User: A tyrosine on one helix of my target, an XRE family transcriptional regulator from Eubacteriales, lies against several side chains of a 66-residue minibinder. What surrounds it?

Target: MIGKTTTQLLKELENFNTFEEYENANRDSMISKNLSEYLTDLLNERNLTKAEVIRKAELSDGYAYQIFSGLKTAPKRDKLICLSIGMGLSVNETNSVLKIAGLSPLYPKIKRDSIIIINMNNNKSVVEINEALYNEGEDTLN

Starting binder: MKTFEEQIKELGEAAKEISNKYTKDEIYIMAVEGIQIIHMKLYGGKLPTDEESEYAFNIFKEVLNQ

A model of the two together, with the target as the first chain:
Amino acid sequence: MIGKTTTQLLKELENFNTFEEYENANRDSMISKNLSEYLTDLLNERNLTKAEVIRKAELSDGYAYQIFSGLKTAPKRDKLICLSIGMGLSVNETNSVLKIAGLSPLYPKIKRDSIIIINMNNNKSVVEINEALYNEGEDTLN
Amino acid sequence: MKTFEEQIKELGEAAKEISNKYTKDEIYIMAVEGIQIIHMKLYGGKLPTDEESEYAFNIFKEVLNQ
């Protein structure tokens, strides 16, 4: 993830007295590292770029790239669901992402989750799923 | 001392110099890492909020694309 060229660039900016301390603290977070690696493996398996996935997920670049870099230590459940939709993941794969992040799985006996599950199984986009949620009186993915 | 915004602009200029060696994804990963480091250095180890991160990222993108 963080390459040695990135490290060299940051050193050249002469603004990073604490760069190695920062890197060690953030890279040692077990959950965020495991999530970042799992997502990266999924991207590689599917030959997807982060940019394509972020666009489909309807996420801001700043938030989403922090997830992929392992810097977002507690990503919100809805953001990970959106990211999973943007990657074209199945419900089972999405639940694996949620589990790695320590978050509750999509569960069909919860109304909001059942709407998300059904629409994901029908290959709906984030926009379309949010329309379905809104029409059923549920909070949209946000 | 340089401001947060000035240091983000410098990060963007540095990224331009290497942009032909790296993918957009790689440059943007470097950007979010650099933004956190710059913020922590300037503000006593405090991480940027989501709003501050997005603001900085947009400055970085503007510089990179000039």
């Amino acid at each position: 993830m963080i390459g040695k060229t990135t490290t060299q660039l940051l050193k050249e900016l002469e603004n990073f007295n604490t760069f190695e301390e920062y890197e060690n603290a953030n890279r040692d977070s077990m959950i965020s590292k495991n999530l970042s690696e799992y997502l990266t493996d999924l991207l590689n398996e599917r030959n997807l770029t982060k940019a394509e996935v972020i666009r489909k997920a309807e996420l801001s670049d700043g938030y989403a790239y922090q997830i992929f870099s392992g810097l977002k230590t507690a990503p919100k459940r809805d953001k990970l669901i959106c990211l999973s939709i943007g990657m074209g993941l199945s419900v089972n794969e999405t639940n694996s992402v949620l589990k790695i992040a320590g978050l509750s799985p999509l569960y069909p006996k919860i109304k909001r989750d059942s709407i998300i599950i059904i629409n994901m199984n029908n290959n709906k986009s984030v926009v379309e799923i949010n329309e379905a949620l809104y029409n059923e009186g549920e909070d949209t993915l946000n | 001392m340089k401001t947060f915004e000035e240091q983000i602009k410098e990060l963007g200029e540095a990224a331009k110099e290497i942009s032909n060696k790296y993918t957009k994804d790689e440059i943007y990963i470097m950007a979010v890492e650099g933004i956190q480091i710059i913020h922590m250095k300037l503000y006593g180890g405090k991480l940027p909020t989501d709003e501050e991160s997005e603001y900085a990222f947009n400055i970085f993108k503007e510089v990179l694309n000039q």

Expert: That tyrosine is the target's Y65. Binder helix 2 meets it through D25, Y28, I29 and V32, while helix 3 reaches the target's S60 through Y63 and K72. The binder also touches the target's N-terminal region. All structures and binding effects here are computational predictions, with no experimental measurements behind them.

User: In binder helix 2, E33 packs against the target's I2 and L71. What does E33R do?

Expert: The calculation disfavors it. R33 keeps the target's L71 but trades I2 for F16. The binder shifts, and its D25 loses hydrogen bonds to the backbone of target K50 and A51, forming a salt bridge with K50 instead. The longer, positive side chain may disturb how the helix sits.

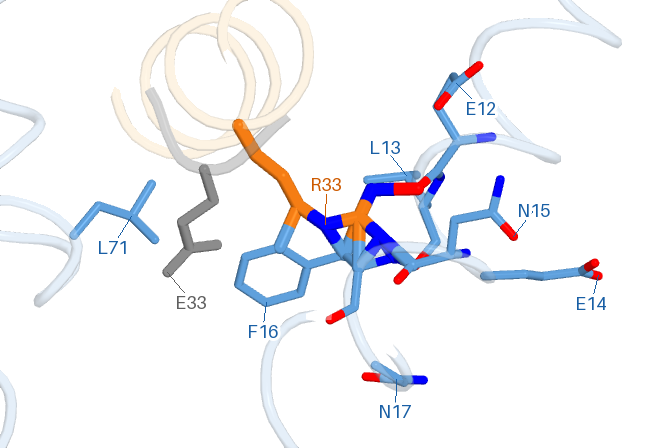
E33R near the target's L13, F16 and L71, with the old side chain gray, the new one orange and target residues blue. In every panel, a dashed line is a polar contact in that particular model; the description keeps to bonds found in a majority of the models.

User: Binder D25, in helix 2, hydrogen-bonds to that backbone and to the target's Y65, and packs against K50. How about D25Q?

Expert: It is strongly disfavored, and no reliable binding pose emerges. A short carboxylate is well suited to accepting hydrogen bonds from backbone NH groups, so glutamine probably has the wrong reach, the wrong charge, or both.

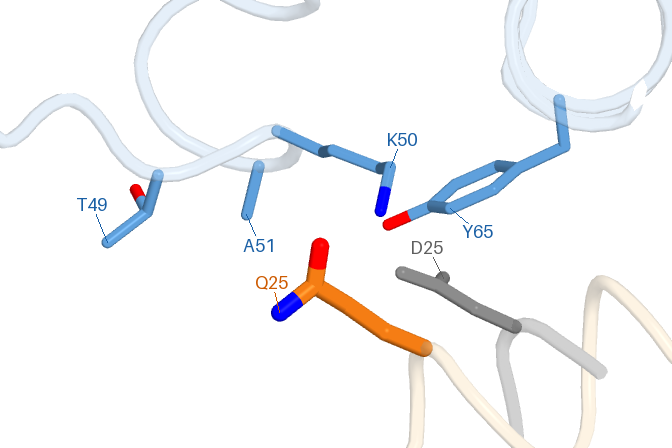
D25Q with the target's T49, K50, A51 and Y65.

User: Q36, further along binder helix 2, rests on the target's L71. And Q36K?

Expert: This candidate is disfavored. K36 only grazes the target's L71, the binder moves, and its D25 again loses the backbone hydrogen bonds. A flexible, charged lysine may be a poorer cover for that leucine.

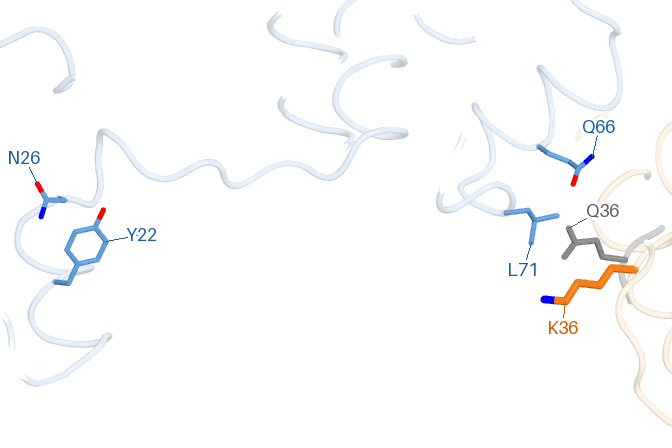
Q36K with the target's Y22, N26, Q66 and L71.

User: What about D25E/E33Y, which alters the binder's link to target K50, A51 and Y65 along with its packing on I2 and L71?

Expert: The calculation goes heavily against the pair and finds no convincing pose. Their effects cannot be separated, though both candidates that lengthen binder D25 lose the pose, hinting that keeping the charge is not enough.

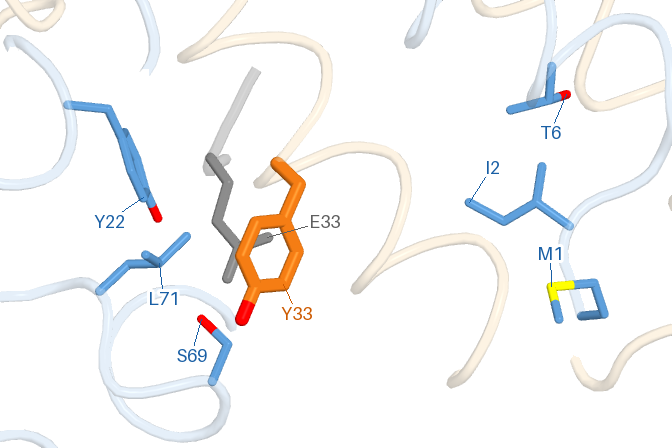
E33Y with target residues including I2, T6, S69 and L71.

User: Binder Q7, in helix 1, brushes the target's N15, and binder Y22, in a loop, packs against and hydrogen-bonds to target T5. How does Q7N/Y22H fare?

Expert: It comes out about even, so the starting sequence remains the working design. In a shifted pose, N7 makes a backbone hydrogen bond with the target's T6, and H22 packs against and hydrogen-bonds to target E14. Contacts with this region seem fairly interchangeable.

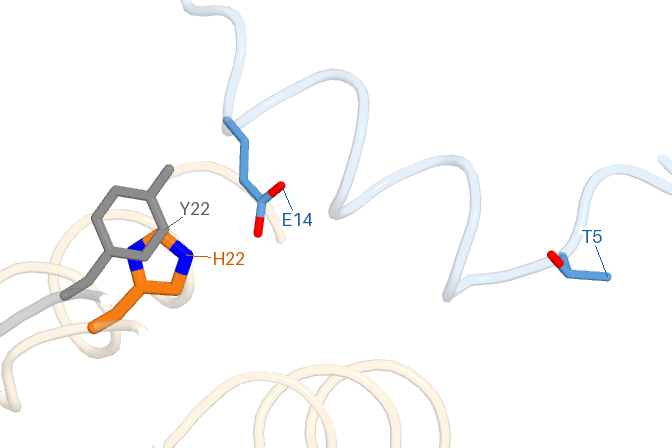
The binder's Y22H with the target's T5 and E14.

User: In binder helix 3, E54 hydrogen-bonds to the target's S60 and the backbone of G62. What happens with E54S?

Expert: It is disfavored by a wide margin. S54 has no lasting contact with the target, and the binder shifts, taking its I29 off target K50. Serine can hydrogen-bond but is probably too short to bridge the gap.

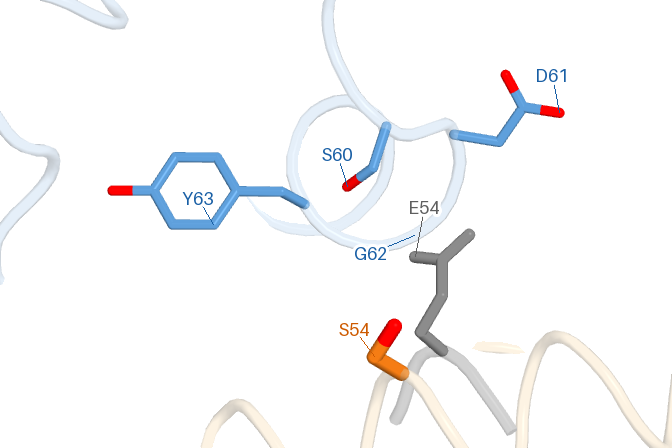
E54S with the target's S60, D61, G62 and Y63.

User: Binder I29, in helix 2, nestles among the target's K50, Y65, F68 and S69, and binder E33 lies against I2 and L71. What of I29A/E33N?

Expert: The calculation strongly disfavors it. A29 just skims the target's Y65 and S69, while N33 packs against L13, F19 and L71. The pose moves, and binder D25 loses its backbone hydrogen bonds. Removing isoleucine's hydrophobic bulk is a plausible cause, but N33 may contribute.

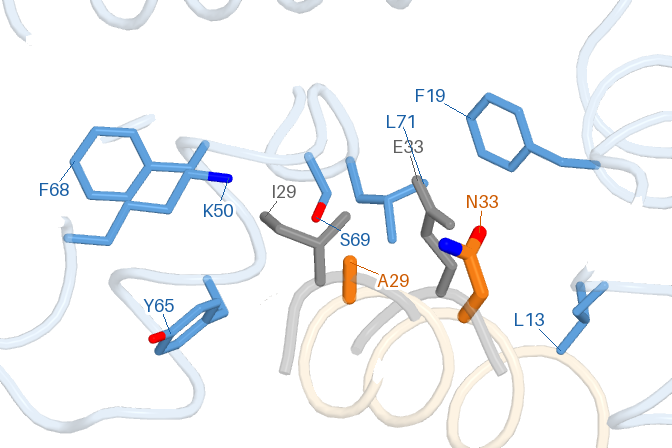
I29A/E33N with target residues including K50, Y65, F68, S69 and L71.

User: V32, in binder helix 2, touches the target's Y65, Q66 and L71. How does V32L compare?

Expert: Leucine is disfavored. It packs against the target's G62 and Q66, giving up Y65 and L71, and binder D25 loses its hold on the target backbone. The space appears to fit a compact valine better than a larger hydrophobic group.

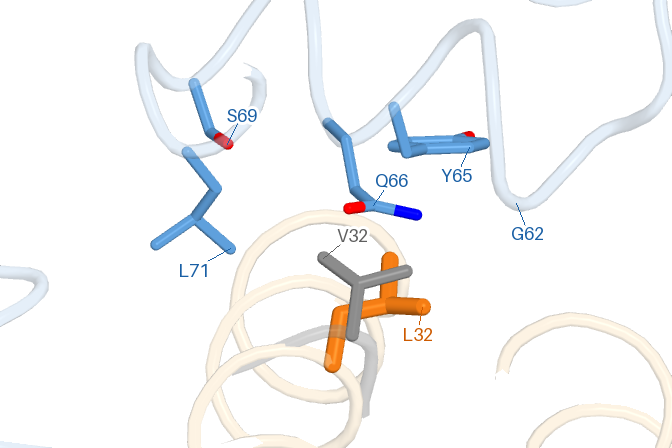
V32L with the target's G62, Y65, Q66, S69 and L71.

User: Binder M40, in helix 2, packs against the target's Y22, and binder S53, in helix 3, lightly touches target Q66. And M40D/S53A?

Expert: The calculation is essentially indifferent, and neither change is kept. The pose shifts, D40 has no stable target contact, and A53 still only brushes target Q66. The methionine's packing seems dispensable.

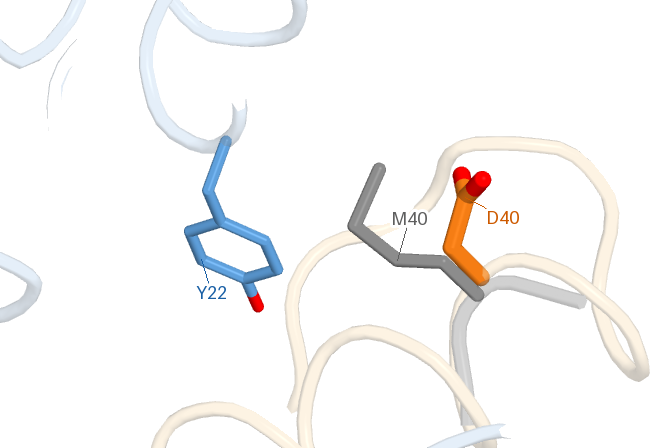
M40D beside the target's Y22.

User: I38, in binder helix 2, lies against the target's F16, and binder E54 bonds to S60 and G62. What does I38A/E54K give?

Expert: A sharply disfavored candidate. Neither new side chain holds a target contact, and in the shifted pose binder D50 comes off target Y63. Lysine cannot accept hydrogen bonds as glutamate does, which may matter, though the lost isoleucine packing could share the blame.

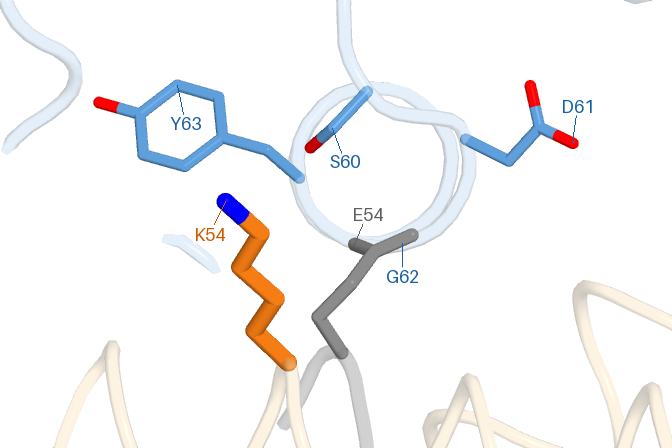
E54K with the target's S60, D61, G62 and Y63.

User: D50, in binder helix 3, packs against the target's Y63 and forms a salt bridge with K72. What about D50Y?

Expert: The calculation disfavors it severely, leaving no trustworthy pose. Tyrosine cannot make that salt bridge, and its ring may be too bulky beside the target's Y63.

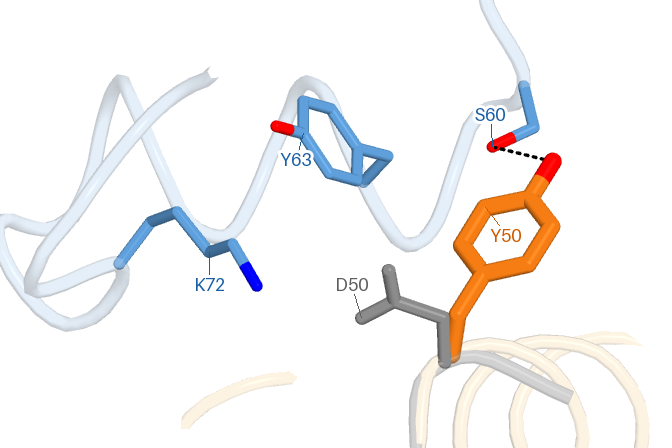
D50Y with the target's S60, Y63 and K72.

User: Back at binder Q36, which rests on the target's L71, how does Q36H do?

Expert: Histidine is favored, and this becomes the working design. H36 retains the packing against the target's L71 and adds a hydrogen bond to Q66. Its ring offers both a flat face and polar nitrogens, which probably suits neighboring greasy and polar residues better than glutamine or lysine does.

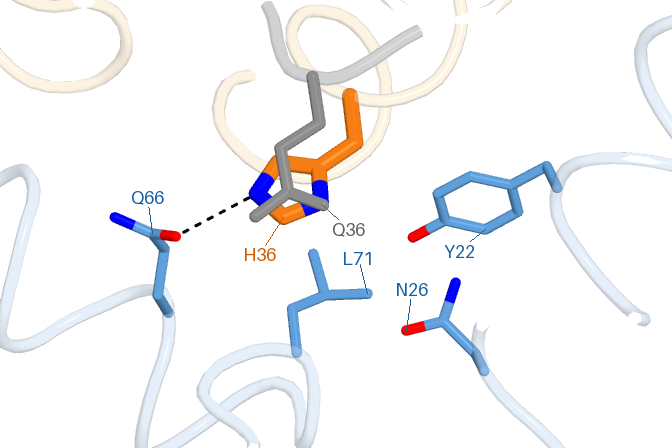
Q36H with the target's Y22, N26, Q66 and L71.

User: In this design, binder V32 touches the target's Y65, Q66 and L71, and binder E33 hydrogen-bonds to T6. What does V32I/E33D do?

Expert: It is heavily disfavored relative to the working design. The binder shifts, I32 meets the target's G62, Y65 and Q66 but not L71, and D33 loses T6 and merely grazes S69 and L71. Crowding at binder position 32 would agree with the leucine result, but the shorter acid could also be responsible.

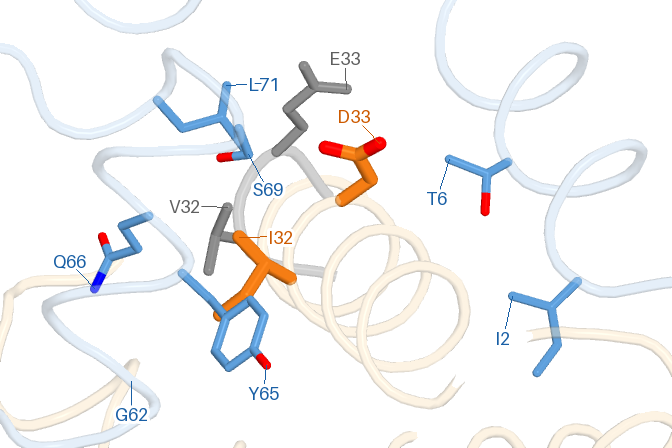
V32I/E33D with target residues including T6, G62, Y65, Q66 and L71.

User: Binder E54 still bonds to the target's S60 and G62. How about E54Y?

Expert: The calculation comes down firmly against it. Y54 packs against the target's S60, but the hydrogen bonds vanish and the pose moves. A rigid ring probably cannot place its polar group where the glutamate's sits.

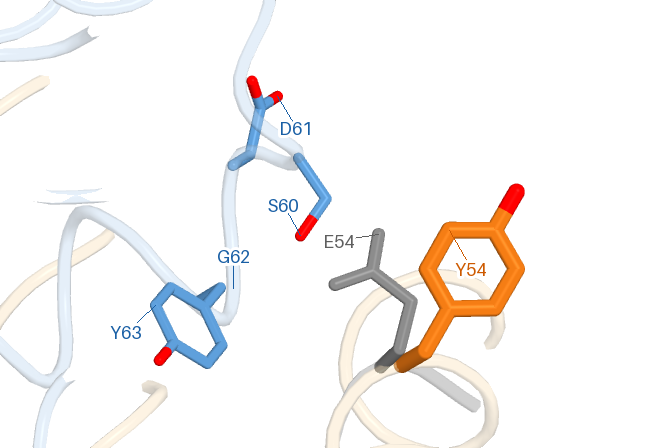
E54Y with the target's S60, D61, G62 and Y63.

User: And E54Q, with the same target partners, S60 and G62, at stake?

Expert: The calculation favors it, so Q54 joins H36 in the working design. It preserves the hydrogen bonds to the target's S60 and G62 backbone and adds one to D61, while binder F57 gains packing against target Y65. Glutamine has glutamate's reach and can donate as well as accept, which likely suits an acidic neighbor.

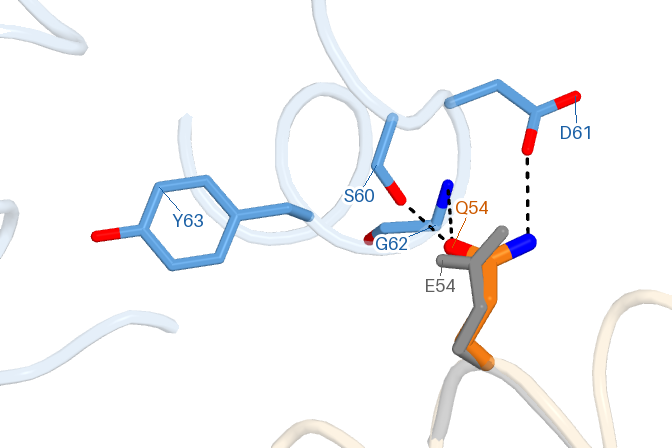
E54Q with the target's S60, D61, G62 and Y63.

User: L47, in a binder loop, only brushes the target's Y22. What comes of L47Q?

Expert: It is neither favored nor disfavored to any clear degree, and the working design keeps leucine. Q47 makes similarly faint contact with the target's N26, suggesting this position contributes little.

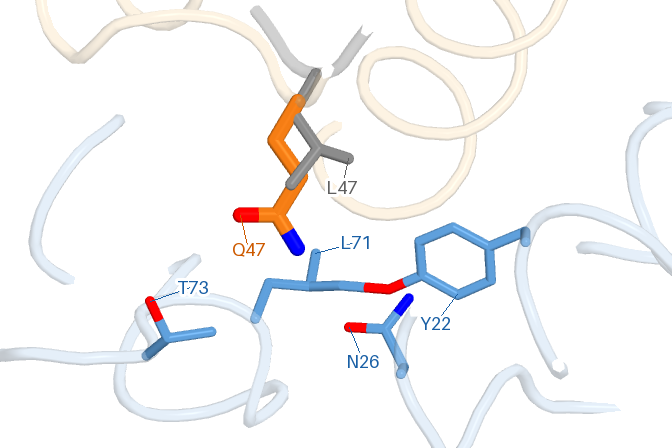
L47Q with the target's Y22, N26, L71 and T73.

User: Binder T23, in a loop, has no persistent target contact, and binder M40 packs against the target's Y22. How does T23S/M40K fare?

Expert: The pair is favored, and both changes enter the working design. Neither S23 nor K40 keeps steady contact with the target, and the shifted binder sheds some packing against target T5 and L9. The contacts don't explain the gain, and neither change can be credited alone.

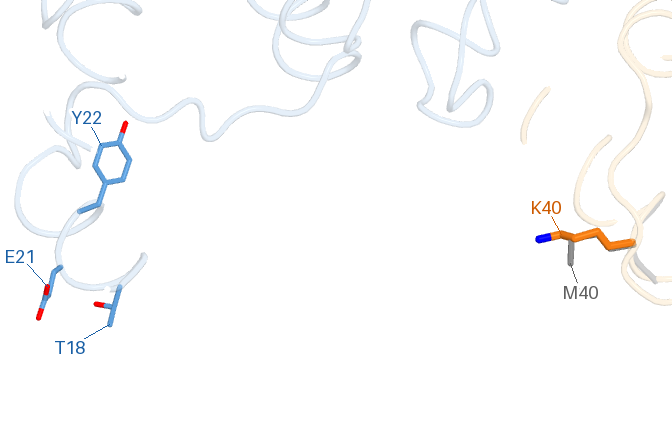
M40K with the target's T18, E21 and Y22.

User: With binder V32 still against the target's Y65, Q66 and L71, what does V32W do?

Expert: Tryptophan is strongly disfavored, and no dependable pose is found. Its large ring system probably cannot fit where the helices meet, consistent with the other enlargements at this position.

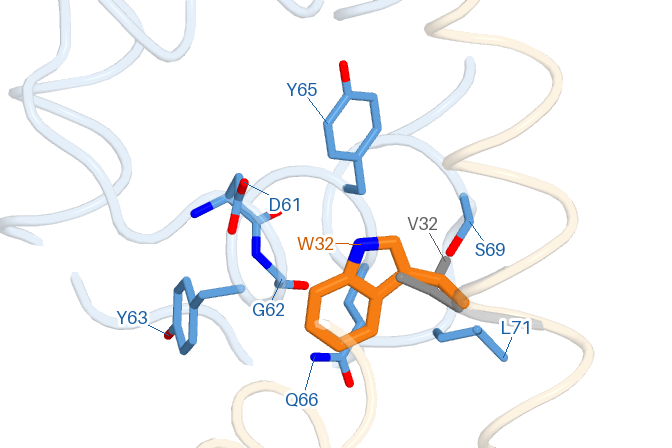
V32W laid onto the earlier design's pose, with target residues including G62, Y65, Q66 and L71.

User: Which design is best overall?

Expert: The one carrying T23S/Q36H/M40K/E54Q. The calculation favors it greatly over the starting binder and predicts its interface with confidence.

Final binder: MKTFEEQIKELGEAAKEISNKYSKDEIYIMAVEGIHIIHKKLYGGKLPTDEESQYAFNIFKEVLNQ

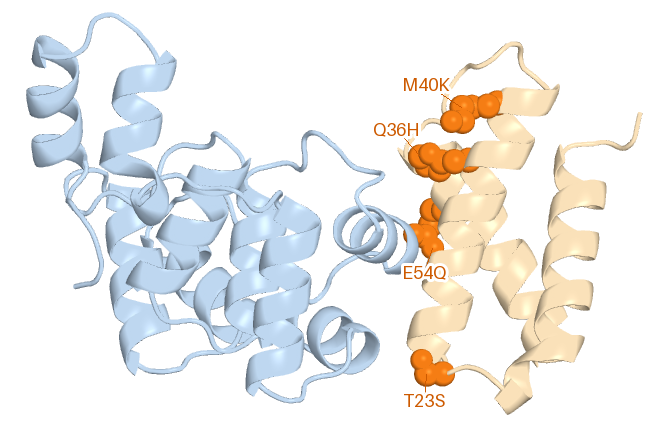
The whole final complex, with the target pale blue, the binder pale orange and side chains that differ from the start as orange spheres.

User: What does this target want from a binder?

Expert: The predictions favor close packing around the target's Y65, with precisely placed polar groups on either side. Binder Y28, I29, V32 and F57 supply that packing. Position 29 appears to need isoleucine's bulk and position 32 a compact valine, although Y28 and F57 are never varied.

Among the binder's polar positions, the calculation prefers a short aspartate at 25 for the target's K50 and A51 backbone and Y65, and another at 50 for target K72. It favors histidine at 36 for target Q66 and L71, and glutamine at 54 for target S60, D61 and G62. Binder K61 adds a salt bridge to target D61.

The predictions argue against lengthening binder D25, enlarging V32, placing lysine at 36 or tyrosine at 50, or giving up the hydrogen bonds at 54. Every candidate replacing binder E33 is disfavored too, though only arginine is tried alone. Binder positions 7, 22, 40 and 47 look more tolerant, and the modelled interface rests mainly on the target's T49 to A51 and S60 to K72.